Interviewer: The target is a putative DNA-binding protein from Nocardiaceae: MEAACKPVDQQEWVRILRRVRMTPGTKYLGLMMSTYANFDGTRVFPGVKKLALVMCVSEKTVKRALRELRDAGMVERVKQGNRHNGDADEYRLTVPADLLDRPMLDPEEEHMSEGH

The starting design is a 73-residue minibinder: MTEEERWEKIWSNFRQIRELYKKLDKKEGDKKETERQIEELEREIRELDPNGSEINRELFMFYGFLYELFVAQ

Backbone model:
Amino acid sequence: MEAACKPVDQQEWVRILRRVRMTPGTKYLGLMMSTYANFDGTRVFPGVKKLALVMCVSEKTVKRALRELRDAGMVERVKQGNRHNGDADEYRLTVPADLLDRPMLDPEEEHMSEGH
Amino acid sequence: MTEEERWEKIWSNFRQIRELYKKLDKKEGDKKETERQIEELEREIRELDPNGSEINRELFMFYGFLYELFVAQ
Repeated sequence: MEAACKPVDQQEWVRILRRVRMTPGTKYLGLMMSTYANFDGTRVFPGVKKLALVMCVSEKTVKRALRELRDAGMVERVKQGNRHNGDADEYRLTVPADLLDRPMLDPEEEHMSEGH
Repeated sequence: MTEEERWEKIWSNFRQIRELYKKLDKKEGDKKETERQIEELEREIRELDPNGSEINRELFMFYGFLYELFVAQ
């Protein structure tokens, strides 16, 4: 689907992120970025340096995970930053148009012990 | 029916609902029949869990999000 990613509120996004299969590092970055989002999933601009600091990883690790989230359609850059002013890129939380085709946890995988 | 069999059927119905959402999103098949199948699967889940467990309420909420994002458009 060439259509843009769909915008989504922060709480809904986190529930989707919890169930989408991805590498641990990319999921960790997604969770951390969500803590900076407005309720409507907008205004995510902590920047790579701050994310590396609060996640206790290298900037290279953050950049790699961020590229993966962007490629997956889970974040969208809405404003490019300006390194002369120290402005970070600004993101919003999204879901890809093809989310339903993505590998996601089945209901029993998340709740396997609780249904018994 | 055992508790294990009951929950396995509930989870199977949620998996089937997700597949039917994919059909509706892609505009494949008969829309009315697909929607009827979804409603029947949901009804069966509610019959298998008449008291509305926390697990099923969470799953209905999540699948409702998916429906609103991709199907209700």

Where do they meet?

Designer: The structures and binding outcomes here are all computed predictions, and none has been measured. The binder uses its first and third helices. From helix 3, F62, L66, L69 and F70 cover a largely nonpolar stretch that includes the target's I16, V95, A97, L99, L100 and M104, with the charged E12 and R19 alongside. From helix 1, R18 hydrogen-bonds to the target's backbone, W11 rests against its P107 and E108, and K26 pairs with its D101.

Interviewer: The first round changes E to R at binder position 68. Is binding lower or higher?

Designer: Higher, by prediction. E68, on helix 3, has no consistent partner, whereas arginine forms a salt bridge with the target's E12. Offering a positive charge to that acidic side chain probably explains the gain. R68 goes into the working design.

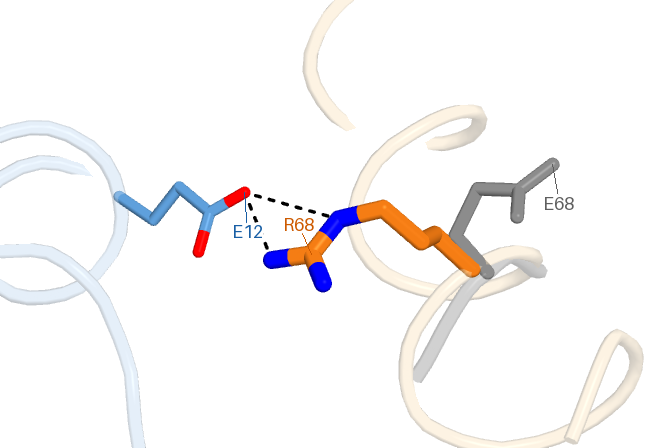
E to R at position 68 beside target E12, with the old side chain gray, the new one orange and target residues blue. Each close-up shows one of several predicted models, with close polar atoms joined by dashes; the discussion ignores those that don't recur across predictions.

Interviewer: How does R to P at position 68 stack up against the working design?

Designer: Far behind it in predicted binding. The arginine that pairs with target E12 is gone, and the binder can no longer be placed reliably. Proline also lacks the backbone hydrogen a helix needs, so it may distort helix 3. R68 stays.

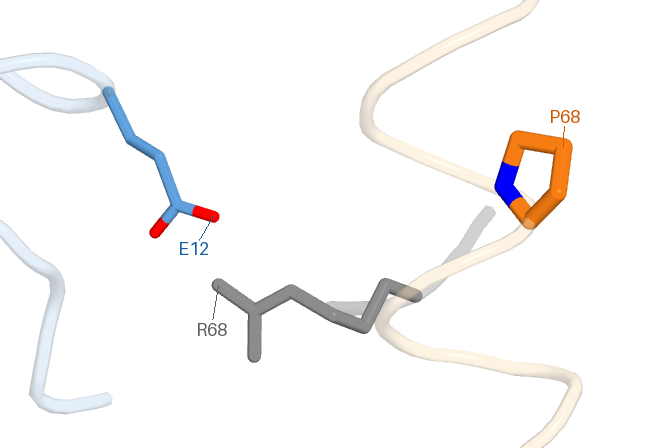
R to P at position 68 near target E12, with the variant laid onto the earlier design's pose.

Interviewer: Is F to Y at position 62 bad news for binding?

Designer: Yes, predicted binding suffers. F62 lies against the target's I16, R19 and M104, and tyrosine loses M104. Its added hydroxyl likely fits poorly in these mostly nonpolar surroundings, so phenylalanine remains.

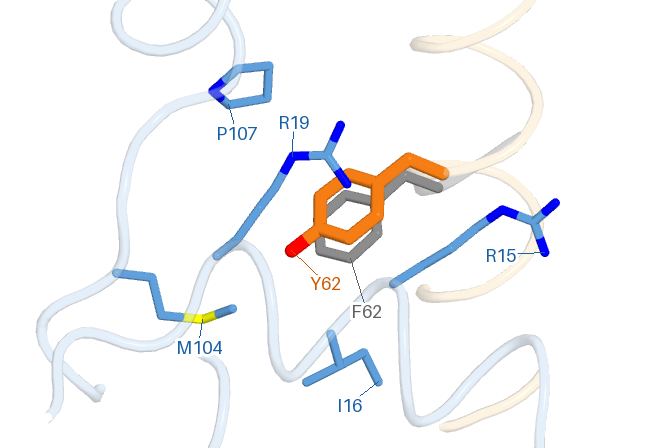
F to Y at position 62, with target R15, I16, R19, M104 and P107.

Interviewer: Does binding go down or up with W to K at position 7?

Designer: It is predicted to go far down. W7, on helix 1, has no stable contact with the target at this stage, and the lysine variant has no dependable pose, so contacts don't explain the drop. Perhaps a nonpolar side chain here supports the binder's own fold. W7 is kept.

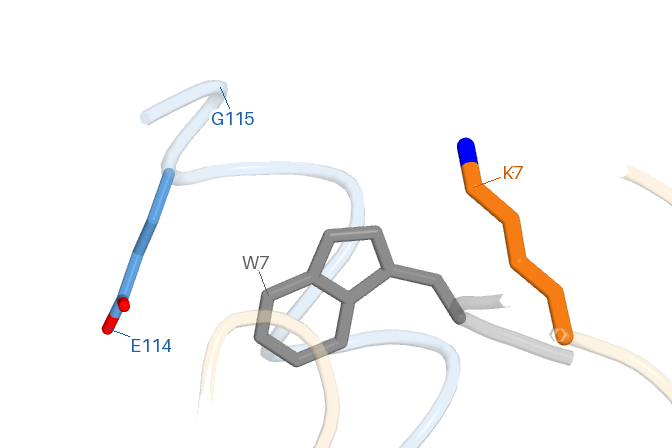
W to K at position 7, with target E114 and G115.

Interviewer: How does R to V at position 18 compare with the working design?

Designer: Its expected binding is weaker. The binder's R18 reaches from helix 1 to hydrogen-bond with the backbone of target L100 and R102, and it leans on M104. Valine's short side chain cannot make those bonds. That is a plausible cause, though the variant's placement is uncertain. Arginine stays.

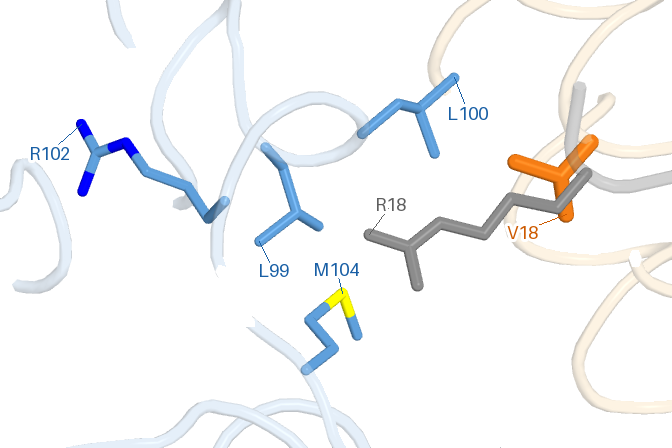
R to V at position 18, with target L99, L100, R102 and M104.

Interviewer: Does D to I at position 25 hurt binding?

Designer: No, predicted binding rises a great deal. D25, on helix 1, only grazes the target's A97 and L100, while isoleucine settles against A97. Replacing a charge with hydrocarbon probably suits that nonpolar patch.

The interface also shifts elsewhere. The binder's W7 and W11 gain contact with target H111, and its F62 with target L99. Meanwhile binder L59 leaves H111, and binder E58 loses its salt bridges to the target's R18 and R19. I25 joins R68 in the working design.

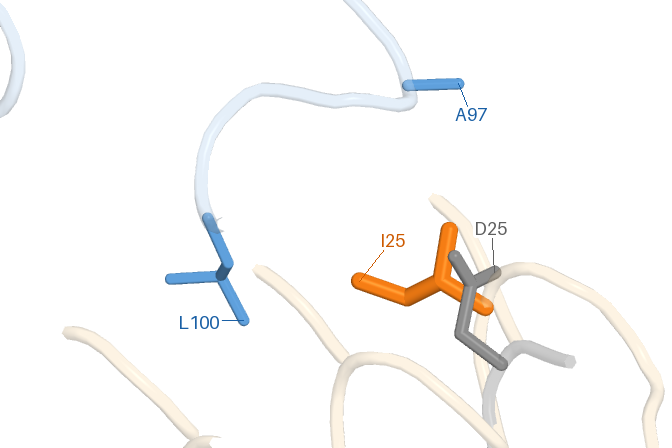
D to I at position 25, with target A97 and L100.

Interviewer: Is binding lower or higher after R to Y at position 18?

Designer: Much lower, as modelled, with no trustworthy pose. Arginine here lies along target L100 and M104 while bonding to the backbone of L100 and R102. Tyrosine has bulk, but its rigid ring and single hydroxyl seem unable to replace arginine's flexible reach and hydrogen-bond donors. The edit is dropped.

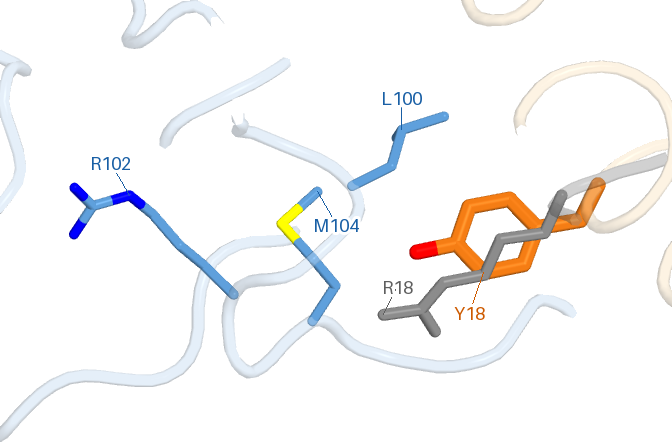
R to Y at position 18, with target L100, R102 and M104.

Interviewer: Where does I to W at position 25 stand against the working design?

Designer: Far behind on computed binding. Isoleucine contacts target A97, and tryptophan extends to L99 and L100 as well, but the binder's F62 loses both of those leucines. The large ring may wedge the surfaces apart, so that reaching further at one position costs the fit at another. I25 stays.

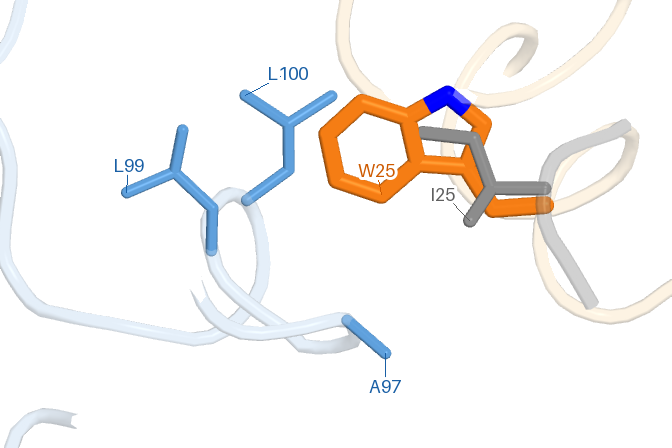
I to W at position 25, with target A97, L99 and L100.

Interviewer: Is F to M at position 62 bad news?

Designer: No, it's neutral for predicted binding. Phenylalanine touches the target's I16, R19, L99, L100 and M104, and methionine keeps only I16. However, binder E58 regains its salt bridge to target R19, and binder L66 picks up target L99. Those adjustments may compensate around a flexible side chain that is still nonpolar. The working design keeps F62.

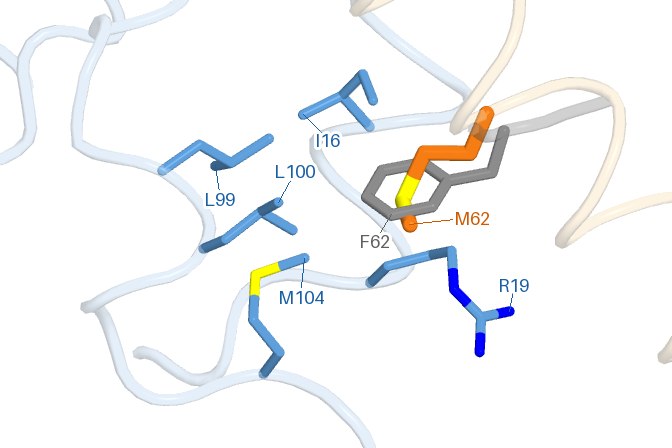
F to M at position 62, with target I16, R19, L99, L100 and M104.

Interviewer: With W to L at position 7, is binding lower or higher?

Designer: Neither; the prediction is essentially the same. W7 now rests on target H111, which leucine hardly reaches. Binder N56 gains a hydrogen bond to H111, while binder L59 loses target P107. Since leucine is tolerated and lysine is not, nonpolar character seems to matter more than the ring. With no gain, W7 remains.

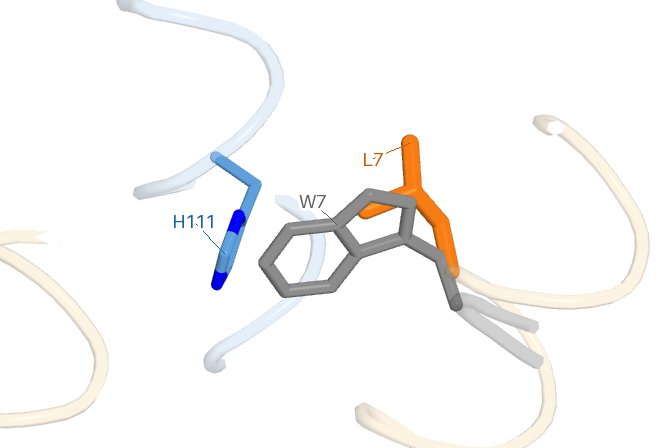
W to L at position 7, beside target H111.

Interviewer: How does F to M at position 65 stack up?

Designer: Roughly level in modelled binding. F65, on helix 3, meets the target's V8, E12 and I16. Methionine gives up V8 but holds the others, which is apparently enough. The edit is not carried forward.

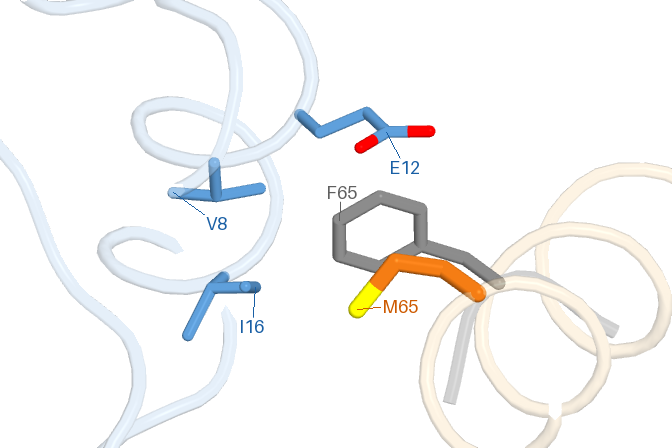
F to M at position 65, with target V8, E12 and I16.

Interviewer: Does L to K at position 69 cost any binding?

Designer: No, expected binding is about the same. L69, late in helix 3, sits against the target's K6 and V95. Lysine keeps K6 and hydrogen-bonds to the backbone of target P7, while binder F65 takes up the contact with V95. It looks like an even trade, and L69 stays.

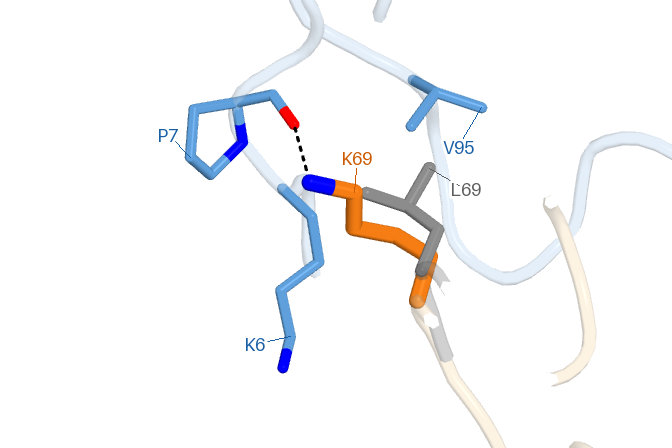
L to K at position 69, with target K6, P7 and V95.

Interviewer: This round makes F to Y at position 62 again, now with I25 present. Lower or higher?

Designer: Predicted binding is much lower. Tyrosine retains target R19 and L100 but loses I16, L99 and M104, and the neighboring binder residue Y63 comes away from L100. Given that methionine is tolerated, the likely trouble is the hydroxyl's polarity or the extra room it needs. F62 is kept.

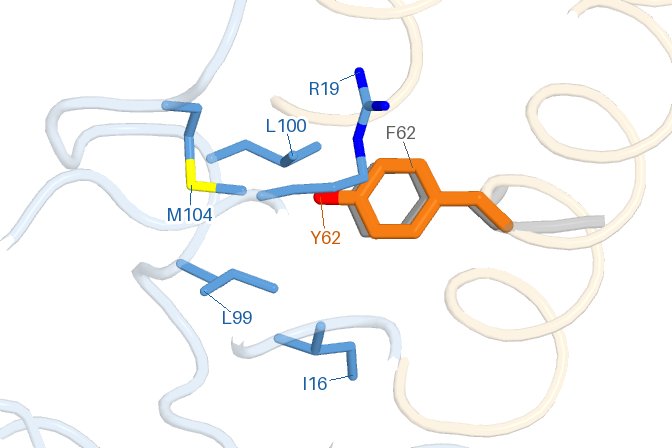
F to Y at position 62, with target I16, R19, L99, L100 and M104.

Interviewer: How does F to T at position 70 fare against the working design?

Designer: It falls far behind in the prediction. F70, near the end of helix 3, spreads over the target's K6, V95, P96 and A97. Threonine is small and partly polar, and probably cannot cover that surface, although there is no reliable pose to confirm this. Phenylalanine stays.

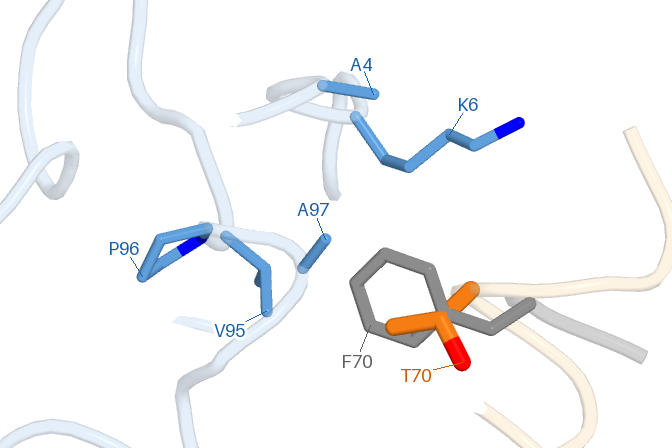
F to T at position 70, with target A4, K6, V95, P96 and A97.

Interviewer: Is L to W at position 66 bad for binding?

Designer: Yes, computed binding weakens. L66, on helix 3, contacts target L100, and tryptophan adds L99. But binder F62 loses L99, and binder L69 loses target K6 and V95. As at position 25, a bulky ring appears to disturb the surrounding fit. L66 remains.

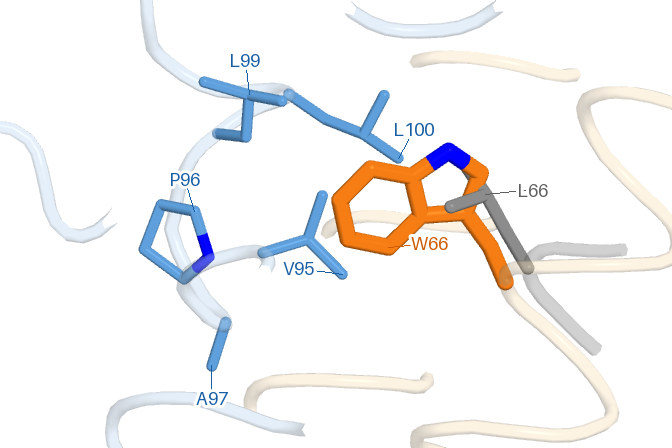
L to W at position 66, with target V95, P96, A97, L99 and L100.

Interviewer: Does binding fall or rise after Y to R at position 21?

Designer: It is predicted to fall sharply. Either side chain at this helix 1 position only brushes target L100. Binder E58 even gains a salt bridge to target R19, and binder L66 a contact with target L99, so the contacts don't account for the result. Y21 is retained.

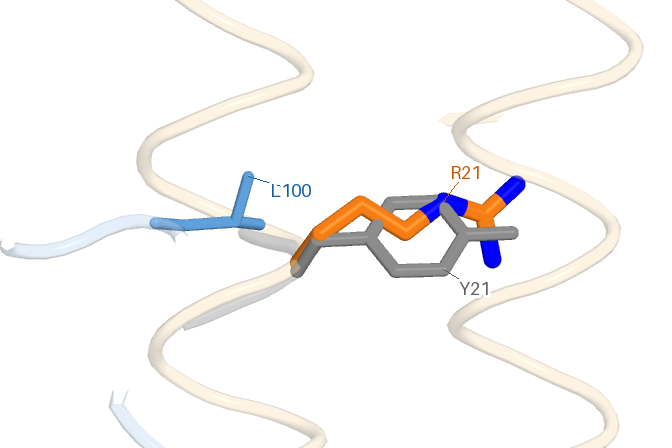
Y to R at position 21, beside target L100.

Interviewer: How does Y to R at position 63 measure up to the working design?

Designer: It is far behind on expected binding. Y63, on helix 3, lies against target L100, while arginine finds no lasting partner. The binder's R18 also loses its backbone hydrogen bonds to target L100 and R102, and its I55 leaves target H111. Binder E58 gains a salt bridge to target R19 and a contact with P107, evidently too little to compensate. Tyrosine may help hold the arrangement around L100 together, and it stays.

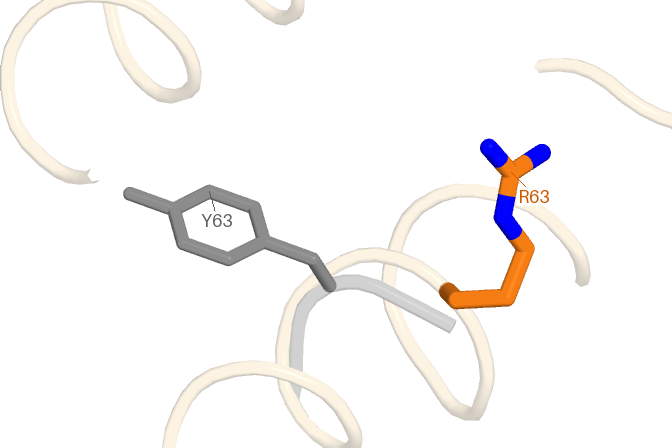
Y to R at position 63, with the old binder laid onto the new pose and no target residue close enough to draw.

Interviewer: Is F to D at position 70 bad news for binding?

Designer: Yes, predicted binding suffers badly, and no convincing pose emerges. The ring that covers target K6, V95, P96 and A97 becomes a short, charged side chain that is costly to take out of water. Together with the threonine result, this suggests a need for a sizeable nonpolar group, even with a target lysine nearby. F70 stays.

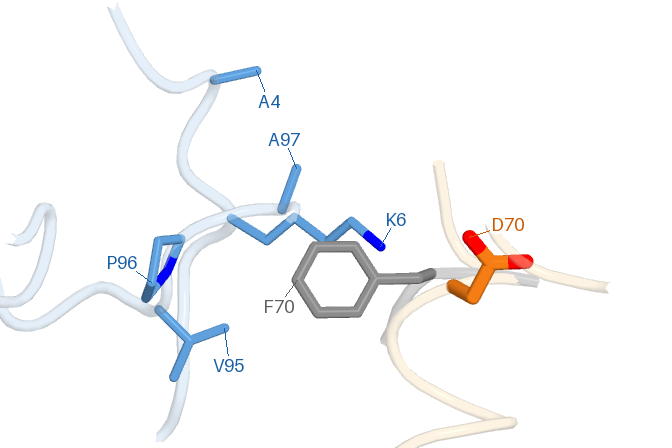
F to D at position 70, with target A4, K6, V95, P96 and A97.

Interviewer: Which design comes out best overall?

Designer: The one with E to R at position 68 and D to I at position 25. It is predicted to bind far better than the start, and its interface is modelled with confidence. Its sequence is: MTEEERWEKIWSNFRQIRELYKKLIKKEGDKKETERQIEELEREIRELDPNGSEINRELFMFYGFLYRLFVAQ

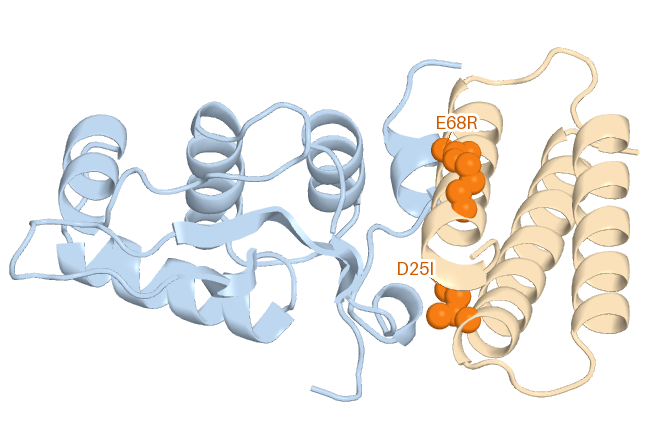
The whole final complex, with the target pale blue, the binder pale orange and the side chains that differ from the start as orange spheres.

Interviewer: So what does this target want from a binder?

Designer: The predictions favor well-fitted nonpolar side chains over the target's I16 and its surface from V95 to M104. On helix 3, that means phenylalanine or methionine at 62, tyrosine at 63, leucine at 66 and phenylalanine at 70. On helix 1, it means isoleucine at 25 against target A97, with arginine at 18 to hydrogen-bond to the target's backbone. Tyrosine at 21 is also preferred to arginine, for reasons the contacts leave open.

Arginine is favored at 68, although its early salt bridge to target E12 is not a steady feature of the final model. There is some freedom elsewhere: leucine at 7, methionine at 65 and lysine at 69 each leave predicted binding about level.

The predictions argue against proline at 68, tryptophan at 25 or 66, tyrosine at 62, and valine or tyrosine at 18. They also disfavor small polar or acidic side chains at 70, and a positive charge in place of the aromatic residues at 7, 21 and 63.